# Side-chain replacements in a minibinder for an IS200-like transposase

Our target is a transposase IS200-like domain-containing protein from Roseobacteraceae.

Target sequence: MRHASQQTPPACIFFFTVRLQDRRSDLLLREMNRLRNATRTALSAYPFQIDDIVVLPNTIHTIWTLPEGDAEVSRRWGLLKAQFSRGLPAPVHRHPASVRNGDKGIWQRGVWAHRLSDPDDIAAHRHMIYSAPVQAGLVTDPRQWPHTSLHRALRAGTWTMPRDNAAA

Starting binder sequence: SLREKLRRLSVEELFEFFRRVKEEVKKDPEVAEVVRRYEEKQGPEFLMSFVVMAAKLFKPIDGEEWYEEEDLRLLKSFIRKVVDSR

Folding the sequences together gives this model.
Amino acid sequence: MRHASQQTPPACIFFFTVRLQDRRSDLLLREMNRLRNATRTALSAYPFQIDDIVVLPNTIHTIWTLPEGDAEVSRRWGLLKAQFSRGLPAPVHRHPASVRNGDKGIWQRGVWAHRLSDPDDIAAHRHMIYSAPVQAGLVTDPRQWPHTSLHRALRAGTWTMPRDNAAA
Amino acid sequence: SLREKLRRLSVEELFEFFRRVKEEVKKDPEVAEVVRRYEEKQGPEFLMSFVVMAAKLFKPIDGEEWYEEEDLRLLKSFIRKVVDSR
Repeated sequence: MRHASQQTPPACIFFFTVRLQDRRSDLLLREMNRLRNATRTALSAYPFQIDDIVVLPNTIHTIWTLPEGDAEVSRRWGLLKAQFSRGLPAPVHRHPASVRNGDKGIWQRGVWAHRLSDPDDIAAHRHMIYSAPVQAGLVTDPRQWPHTSLHRALRAGTWTMPRDNAAA
Repeated sequence: SLREKLRRLSVEELFEFFRRVKEEVKKDPEVAEVVRRYEEKQGPEFLMSFVVMAAKLFKPIDGEEWYEEEDLRLLKSFIRKVVDSR
């Protein structure tokens, strides 16, 4: 048996997408401080690492690493979403089921999630995360979007922009 | 398989393939309507997300199914056709 602890894959790496119920909203951008505070609360209660993230006006795409042996996805997102929603007014067009369940209907119910298991899959999802503002029509170059972990990745040397597409 | 073919692509090649898929969607009204519905539901980046993850086809861990089975089959069949048209 061999062990290289730095090379042992984390037990649970996940790609997530969450969306606001109102798909025309820019609430995530207007409430960035609230989002940061909600994330901090979730981290304090249930540790995880944010490997990559992009925040769009009404959508978050992110890659998290959860601790070995821990796959509590629903509890983490539930806490984060609840903390973000706290103190915000209910949307005008909220769904009756949201009211009955005690949530304000700010978030689309559920989390799109899947586990990432190999480096190429992780790299493809990182590329998707960084490209998302361009694909959403918000900017023409991923570096123009401020609410992304791309800038940190570029500074750290863990990501390099494709050279053939840099001038476009 | 579709998964095997897509796994052979470098990250750059995968996103070149995604751009080709975007162009081919415009030529197929049935697929374009399905893509439009999911873009309305999940955001304008839906198709890119779907192409990157389609070979994996993981279900949501929490919440409701985000894809109808018939739509999923149509989109997978379409992506396979685009892969095979080379």

However plausible they seem, the structures and binding effects here are all computed, not measured.

## Design 1: Glu45→His

We begin by replacing Glu45, in a binder loop, with histidine. The starting binder has no reliable placement on the target, so we cannot say what the glutamate touches.

The replacement is predicted to impair binding. This variant cannot be placed either, leaving no contacts to explain why. The starting binder remains the parent, the best design so far and the basis for the next.

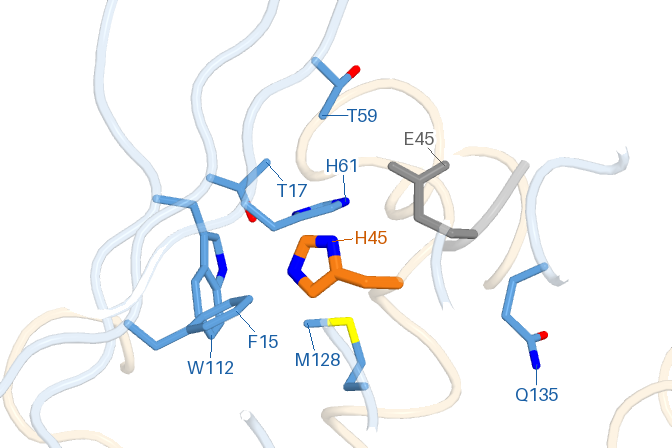
Glu45→His, with the old side chain in gray, the new one in orange, and target residues including His61 and Gln135 in blue. Here and below, any dashes link polar atoms that lie close in one sampled model; the text goes by what most predictions agree on, which may be fewer bonds.

## Design 2: Phe58→Gly

Next, the binder's loop residue Phe58, whose contacts are likewise unknown, becomes glycine.

This is predicted to improve binding. The binder now takes a defined position, with the Gly58 backbone hydrogen-bonded to target His114. Removing the ring, or adding glycine's flexibility, probably lets the main chain approach the target. We carry Gly58 forward.

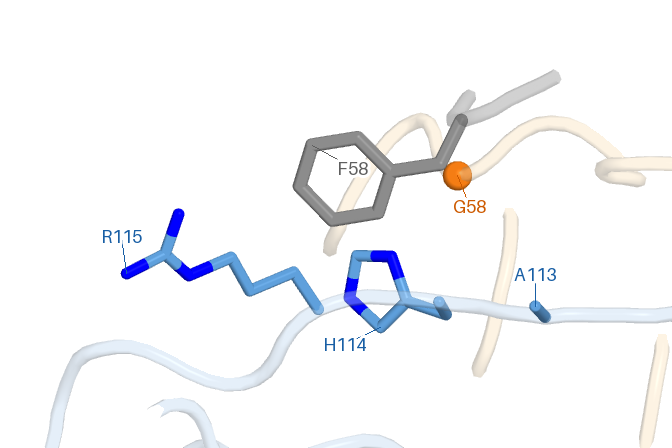
Phe58→Gly beside target Ala113, His114 and Arg115.

## Design 3: Pro44→Leu/Trp66→Glu

Two binder loops change together. In the parent, Pro44 rests against target Gln135 and Ala136, and Trp66 against target Val111 and Trp112.

The pair is predicted to impair binding severely, and the complex becomes uncertain. Glutamate seems a poor substitute for a large ring on a nonpolar patch, though losing proline's rigidity may also matter.

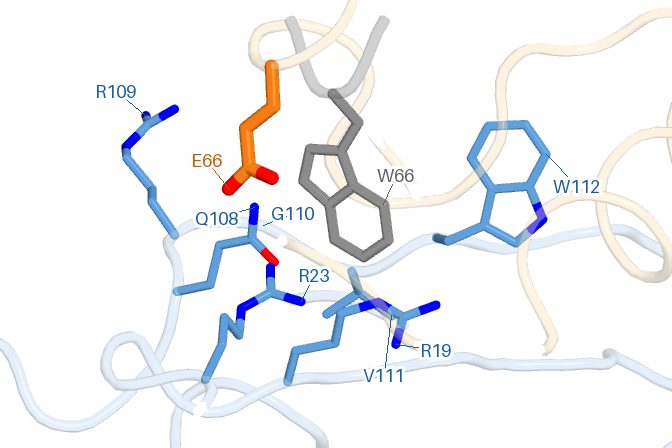
Trp66→Glu, overlaid on the parent's pose, near target Val111 and Trp112.

## Design 4: Lys56→Leu/Leu57→His/Pro60→Ser

Lys56, at the end of the binder's fourth helix, contacts target His114, which neighboring Leu57 only grazes. Pro60, in the binder's strand, lies against target Trp112.

Together, the replacements are predicted to impair binding. We get no dependable view of the new contacts. Serine may sacrifice proline's fit against the tryptophan ring, but we cannot separate the three effects.

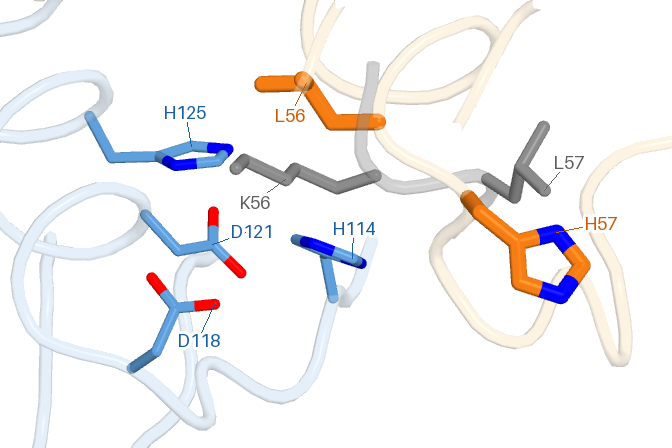
Lys56→Leu/Leu57→His on the parent's pose, with target His114, Asp121 and His125.

## Design 5: Glu40→Trp/Pro44→Tyr/Gly58→Tyr

Here the binder receives three aromatic side chains. Beforehand, Glu40 in its third helix brushes target Arg23, Pro44 meets target Gln135 and Ala136, and Gly58 makes its backbone bond to target His114.

The prediction is a large impairment of binding, with no clear docking arrangement. A ring at position 58 may recreate the difficulty with Phe58, although the other bulky additions could contribute.

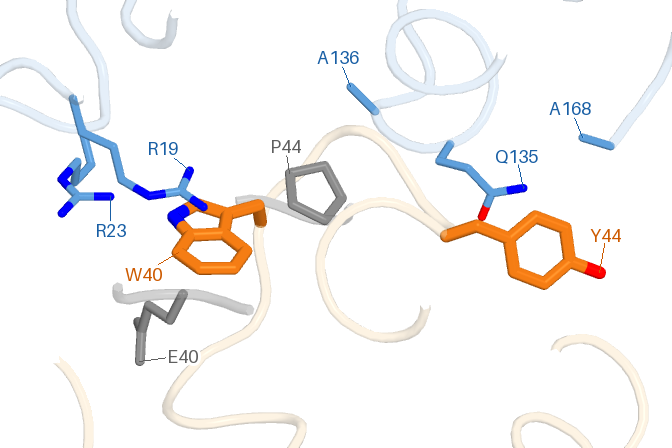
Glu40→Trp/Pro44→Tyr on the parent's pose, near target Arg23, Gln135 and Ala136.

## Design 6: Met48→His/Ile61→Tyr

Met48, on the binder's fourth helix, nestles against target Met128, Ser131 and Gln135. Ile61, in the binder's strand, contacts target Val73 and Ala113 and shares a main-chain hydrogen bond with target Val111.

Replacing both is predicted to impair binding greatly, and the binder's position is no longer trustworthy. Rigid, more polar rings may fit badly where these nonpolar side chains sit.

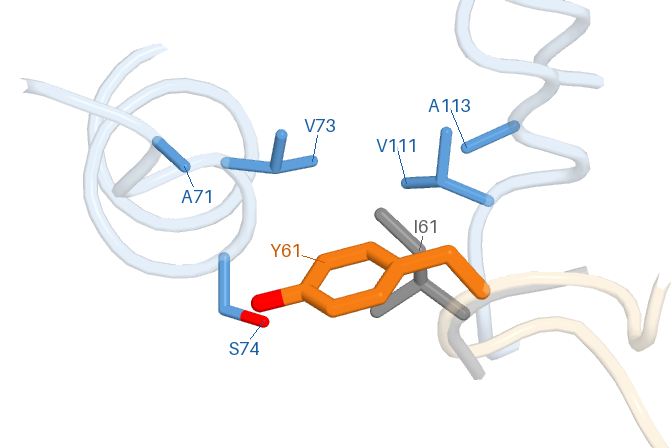
Ile61→Tyr among target Val73, Val111 and Ala113.

## Design 7: Phe15→Gln/Arg19→Glu

Now we move to the binder's second helix. Its Phe15 leans on target His127 and Met128, and its Arg19 forms a salt bridge with target Asp164.

This combination is predicted to improve binding substantially. Gln15 touches and hydrogen-bonds to target His127, while Glu19 has no lasting partner. Binder Val11 gains contact with target Trp159 and Pro162, and binder Glu12 also reaches that proline. The added packing may outweigh the lost salt bridge, but neither replacement can take the credit alone. Both enter the new parent.

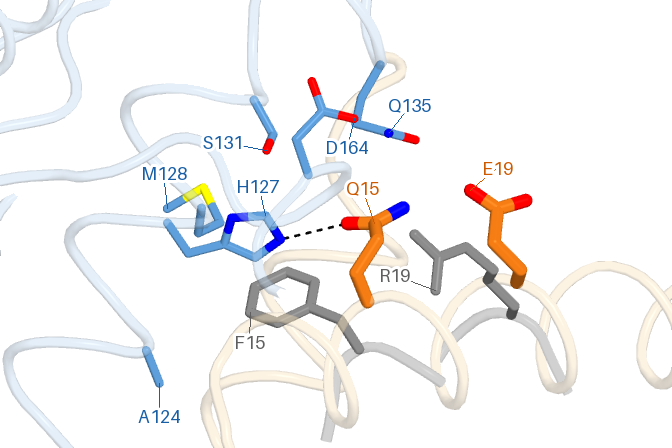
Phe15→Gln/Arg19→Glu with target His127, Met128 and Asp164.

## Design 8: Pro44→Lys/Ser49→Leu/Trp66→Glu

In this parent, Pro44 touches target Ala136, Ser49 on the fourth helix touches target Met128, and Trp66 lies against target Arg19 and Trp112.

These replacements are predicted to impair binding sharply. Lys44 and Leu49 keep the same partners, but Glu66 makes no stable contact. The binder shifts, losing the salt bridge from its Arg7 to target Asp118 and its packing against target Pro162. As in design 3, removing the tryptophan is a plausible cause, though never tested alone.

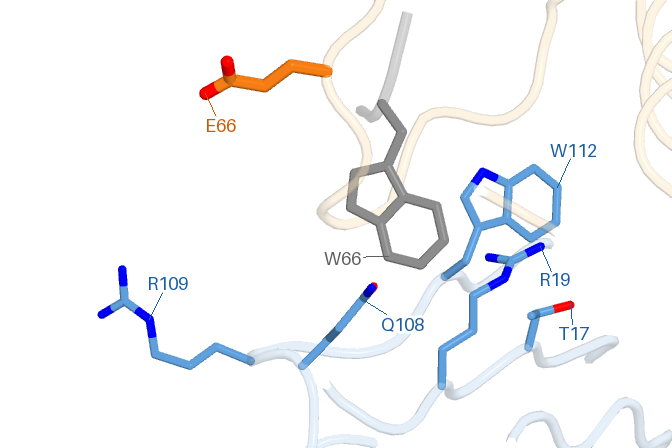
Trp66→Glu with target Thr17, Arg19 and Trp112.

## Design 9: Glu45→Lys/Gly63→Asp

Binder Glu45 hydrogen-bonds to target His61 and sits against it, along with target Ala132 and Gln135. Gly63, in another binder loop, has no persistent target contact.

Binding is predicted to be strongly impaired, and no credible complex emerges. Lysine reverses the charge and cannot accept a hydrogen bond as glutamate does, which may cost the His61 interaction. Aspartate could also constrain the other loop.

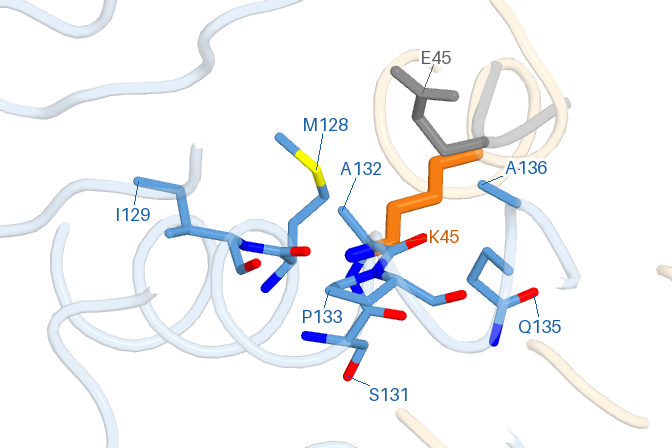
Glu45→Lys on the parent's pose, near target Ala132 and Gln135.

## Design 10: Lys56→Tyr

Consider a single replacement at the end of the binder's fourth helix. In the current parent, Lys56 has no consistent partner on the target.

Tyrosine here is predicted to impair binding greatly. The binder cannot be placed with confidence, so contacts offer no explanation. Perhaps the ring cannot be accommodated with the surrounding binder residues as they stand.

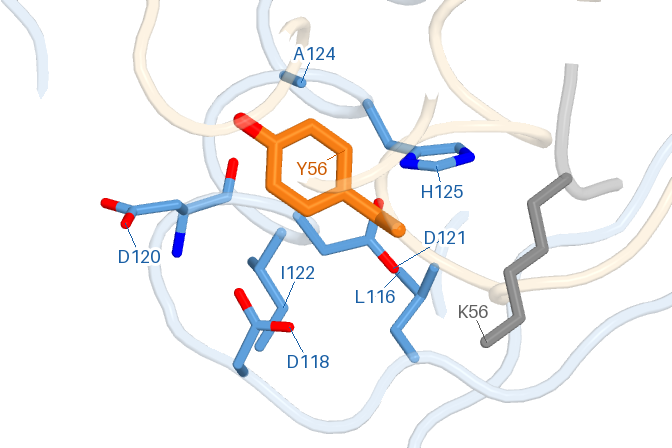
Lys56→Tyr on the parent's pose, beside target Asp120, Asp121, Ala124 and His125.

## Design 11: Gln15→Arg/Glu45→Lys

Two hydrogen-bonding binder residues become positively charged. Gln15 bonds to target His127 in the parent, and Glu45 to target His61.

We see a large predicted impairment of binding, and the docking is unresolved. Long, basic side chains may disrupt both histidine contacts. Lys45 is shared with design 9, which makes it a suspect without isolating it.

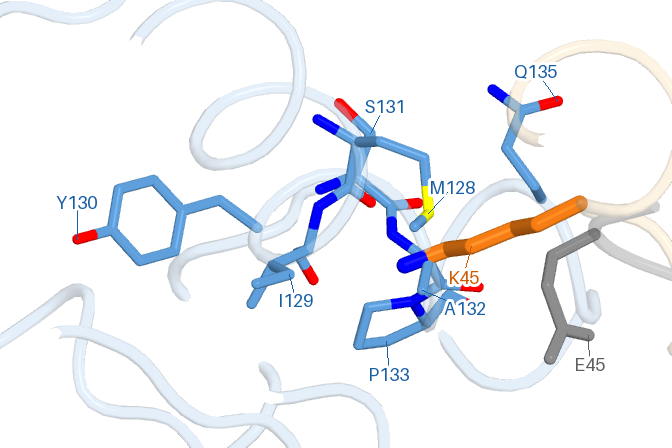
Glu45→Lys overlaid on the parent's pose, with target Met128, Ala132 and Gln135.

## Design 12: Glu12→Leu/Gly43→Trp/Met48→Leu

Glu12, on the binder's second helix, contacts target Pro162, and loop residue Gly43 skims target Arg23. Binder Met48 now sits among target His127, Met128, Ser131 and Gln135.

The trio is predicted to impair binding severely, leaving no reliable contacts to inspect. Branched leucine may lack methionine's reach, and tryptophan may strain a loop that suits glycine.

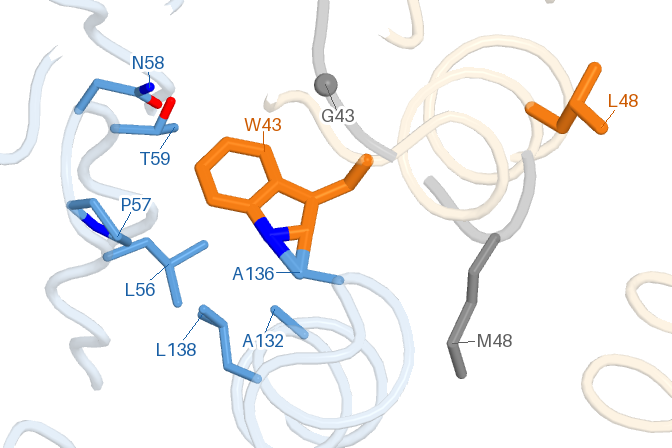
Gly43→Trp/Met48→Leu with target Leu56, Ala132 and Ala136.

## Design 13: Met48→Gln

This time binder Met48 changes alone, at that same patch around target Met128. Glutamine is similar in length but ends in an amide.

That one replacement is predicted to impair binding heavily, and the binder loses its defined position. Since size changes little, the likely requirement is methionine's nonpolar character: burying an amide is costly without hydrogen-bond partners.

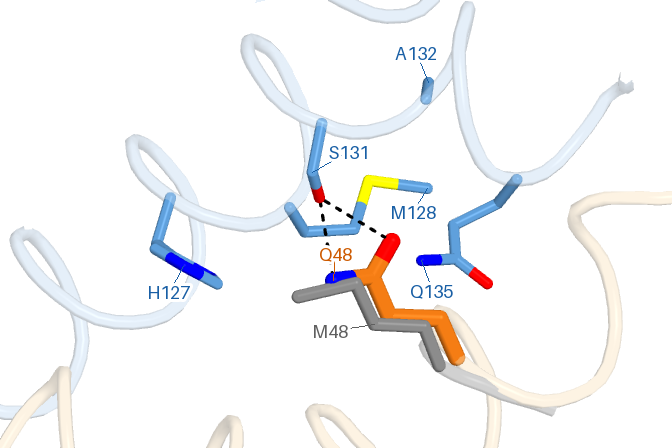
Met48→Gln among target His127, Met128, Ser131 and Gln135.

## Design 14: Glu12→Arg/Glu45→Arg/Met48→Gln

Two charge reversals now accompany that glutamine. The parent's Glu12 touches target Pro162, its Glu45 bonds to target His61, and its Met48 covers the patch around target Met128.

Again, binding is predicted to be greatly impaired, with no convincing arrangement of the two proteins. Gln48 could account for this by itself, so we learn little about the arginines.

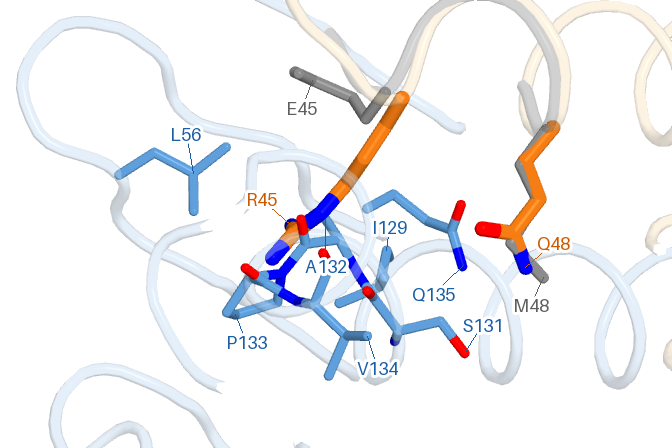
Glu45→Arg/Met48→Gln on the parent's pose, near target Ser131, Ala132 and Gln135.

## Design 15: Gly43→Thr/Val52→Asn/Tyr67→Lys

Binder Gly43 lightly touches target Arg23. Val52, on the fourth helix, fits against target Ala124, His125 and Met128, while loop residue Tyr67 meets target Trp112.

Changing all three is predicted to impair binding by a wide margin. The new contacts are uncertain, but asparagine and lysine bring polarity to two packing sites, and either could be responsible, as could the loss of glycine.

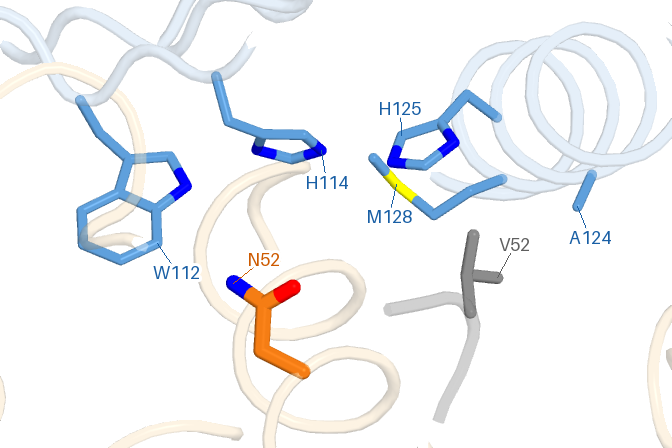
Val52→Asn on the parent's pose, with target Ala124, His125 and Met128.

## Design 16: Gln15→Phe/Lys56→Tyr/Leu57→Gly

In the parent, Gln15 hydrogen-bonds to target His127, Lys56 has no regular partner, and Leu57 just reaches target Trp112 and His114.

This set is predicted to improve binding greatly. Phe15 lies against target Ala124, His127 and Met128. Tyr56 spreads across target Asp120, Asp121, Ala124 and His125, and its backbone bonds to target His114. Binder Val11 leaves target His127, Trp159 and Pro162 for Asp120 and Ala124, while binder Met48 gains target Ala132.

Recall that Tyr56 alone fares badly in design 10. Gly57 may give it the freedom to settle, or Phe15 may reseat the binder; we cannot tell which. All three go forward.

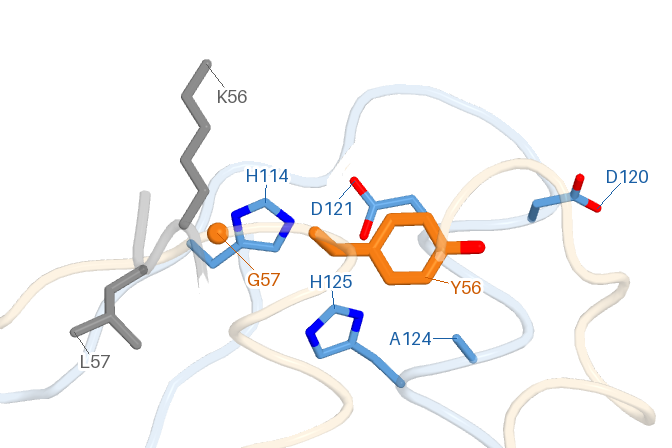
Lys56→Tyr/Leu57→Gly, with the old binder laid onto the new pose, near target His114, Asp121 and His125.

## Design 17: Met48→Phe/Lys59→Gly

The new parent's Met48 contacts target Met128, Ser131, Ala132 and Gln135. Its strand residue Lys59 pairs backbone to backbone with target Ala113.

The two replacements are predicted to impair binding. Gly59 preserves the backbone bond, but Phe48 loses target Ser131 and Ala132. Binder Phe15 also loses target Met128, although binder Glu45 gains target Ala136. The ring may fit less closely than flexible methionine, and glycine may loosen the strand.

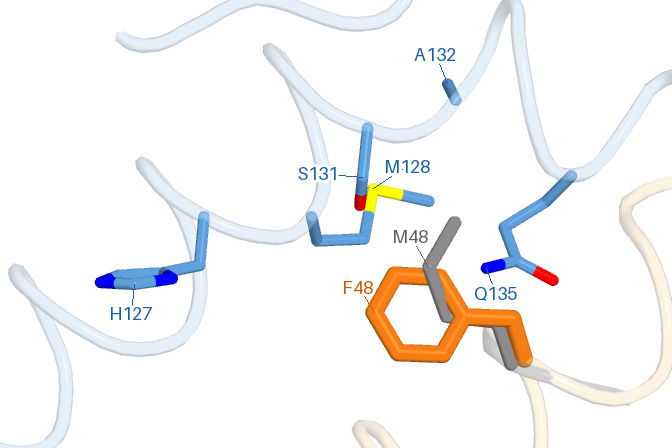
Met48→Phe among target Met128, Ser131, Ala132 and Gln135.

## Design 18: Phe15→Ser/Tyr56→His

Two binder aromatics become smaller. Phe15 covers target Ala124, His127 and Met128, while Tyr56 spans target Asp120, Asp121, Ala124 and His125 and bonds to target His114.

This is predicted to impair binding strongly. Ser15 only grazes target His127, and His56 only target Asp121, without the backbone bond. Binder Val11 slips back to target His127 and Trp159, and binder Gln42 loses its backbone bond to target Arg23. The smaller side chains probably cover too little of the target's helix.

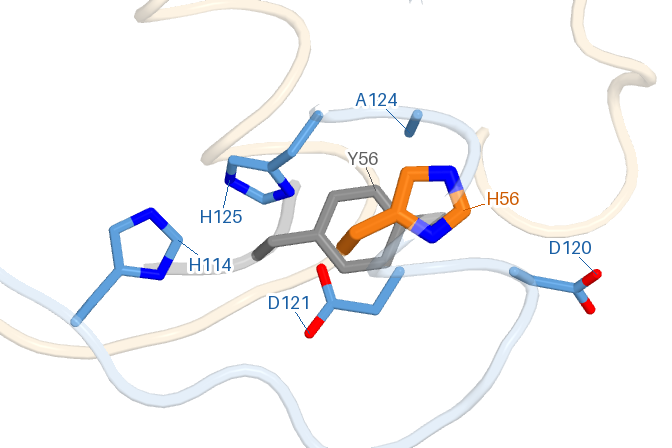
Tyr56→His beside target His114, Asp121 and His125.

## The resulting binder and what the target wants

The best overall is design 16, which differs from the start by Arg19→Glu/Lys56→Tyr/Leu57→Gly/Phe58→Gly. It is predicted to bind far better, with a confidently modelled interface.

Final binder sequence: SLREKLRRLSVEELFEFFERVKEEVKKDPEVAEVVRRYEEKQGPEFLMSFVVMAAYGGKPIDGEEWYEEEDLRLLKSFIRKVVDSR

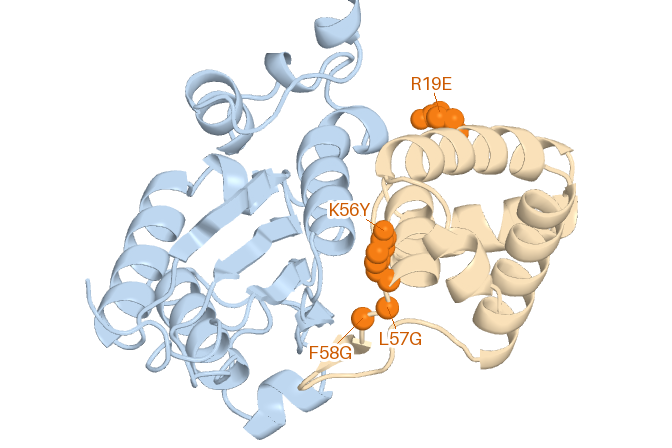
The whole final complex, with the target in pale blue, the binder in pale orange and side chains that differ from the start as orange spheres.

The predictions favor broad packing along the target's helix from Asp120 to Ala136. The binder supplies flexible, nonpolar Met48, compact Val11 and Val52, and aromatic Phe15 and Tyr56. Met48 has direct support from a single replacement, while Tyr56 is favored only in the company of Phe15 and Gly57.

Along the target's strand from Val111 to His114, they favor a close backbone approach, with glycine at binder position 58 and main-chain hydrogen bonds from positions 56, 59 and 61. Binder Ile61 adds nonpolar packing, and Met53, Pro60, Trp66 and Tyr67 gather around target Trp112. Polar contacts complete the interface, including binder Glu45 with target His61 and binder Arg7 with target Asp118.

The predictions disfavor glutamine at binder position 48, a bulky ring at 58 and histidine at 45. Less certainly, because these replacements come in groups, they also argue against positive charge at 45, glutamate at 66, a polar residue at 52, and shrinking the aromatics at 15 and 56 together.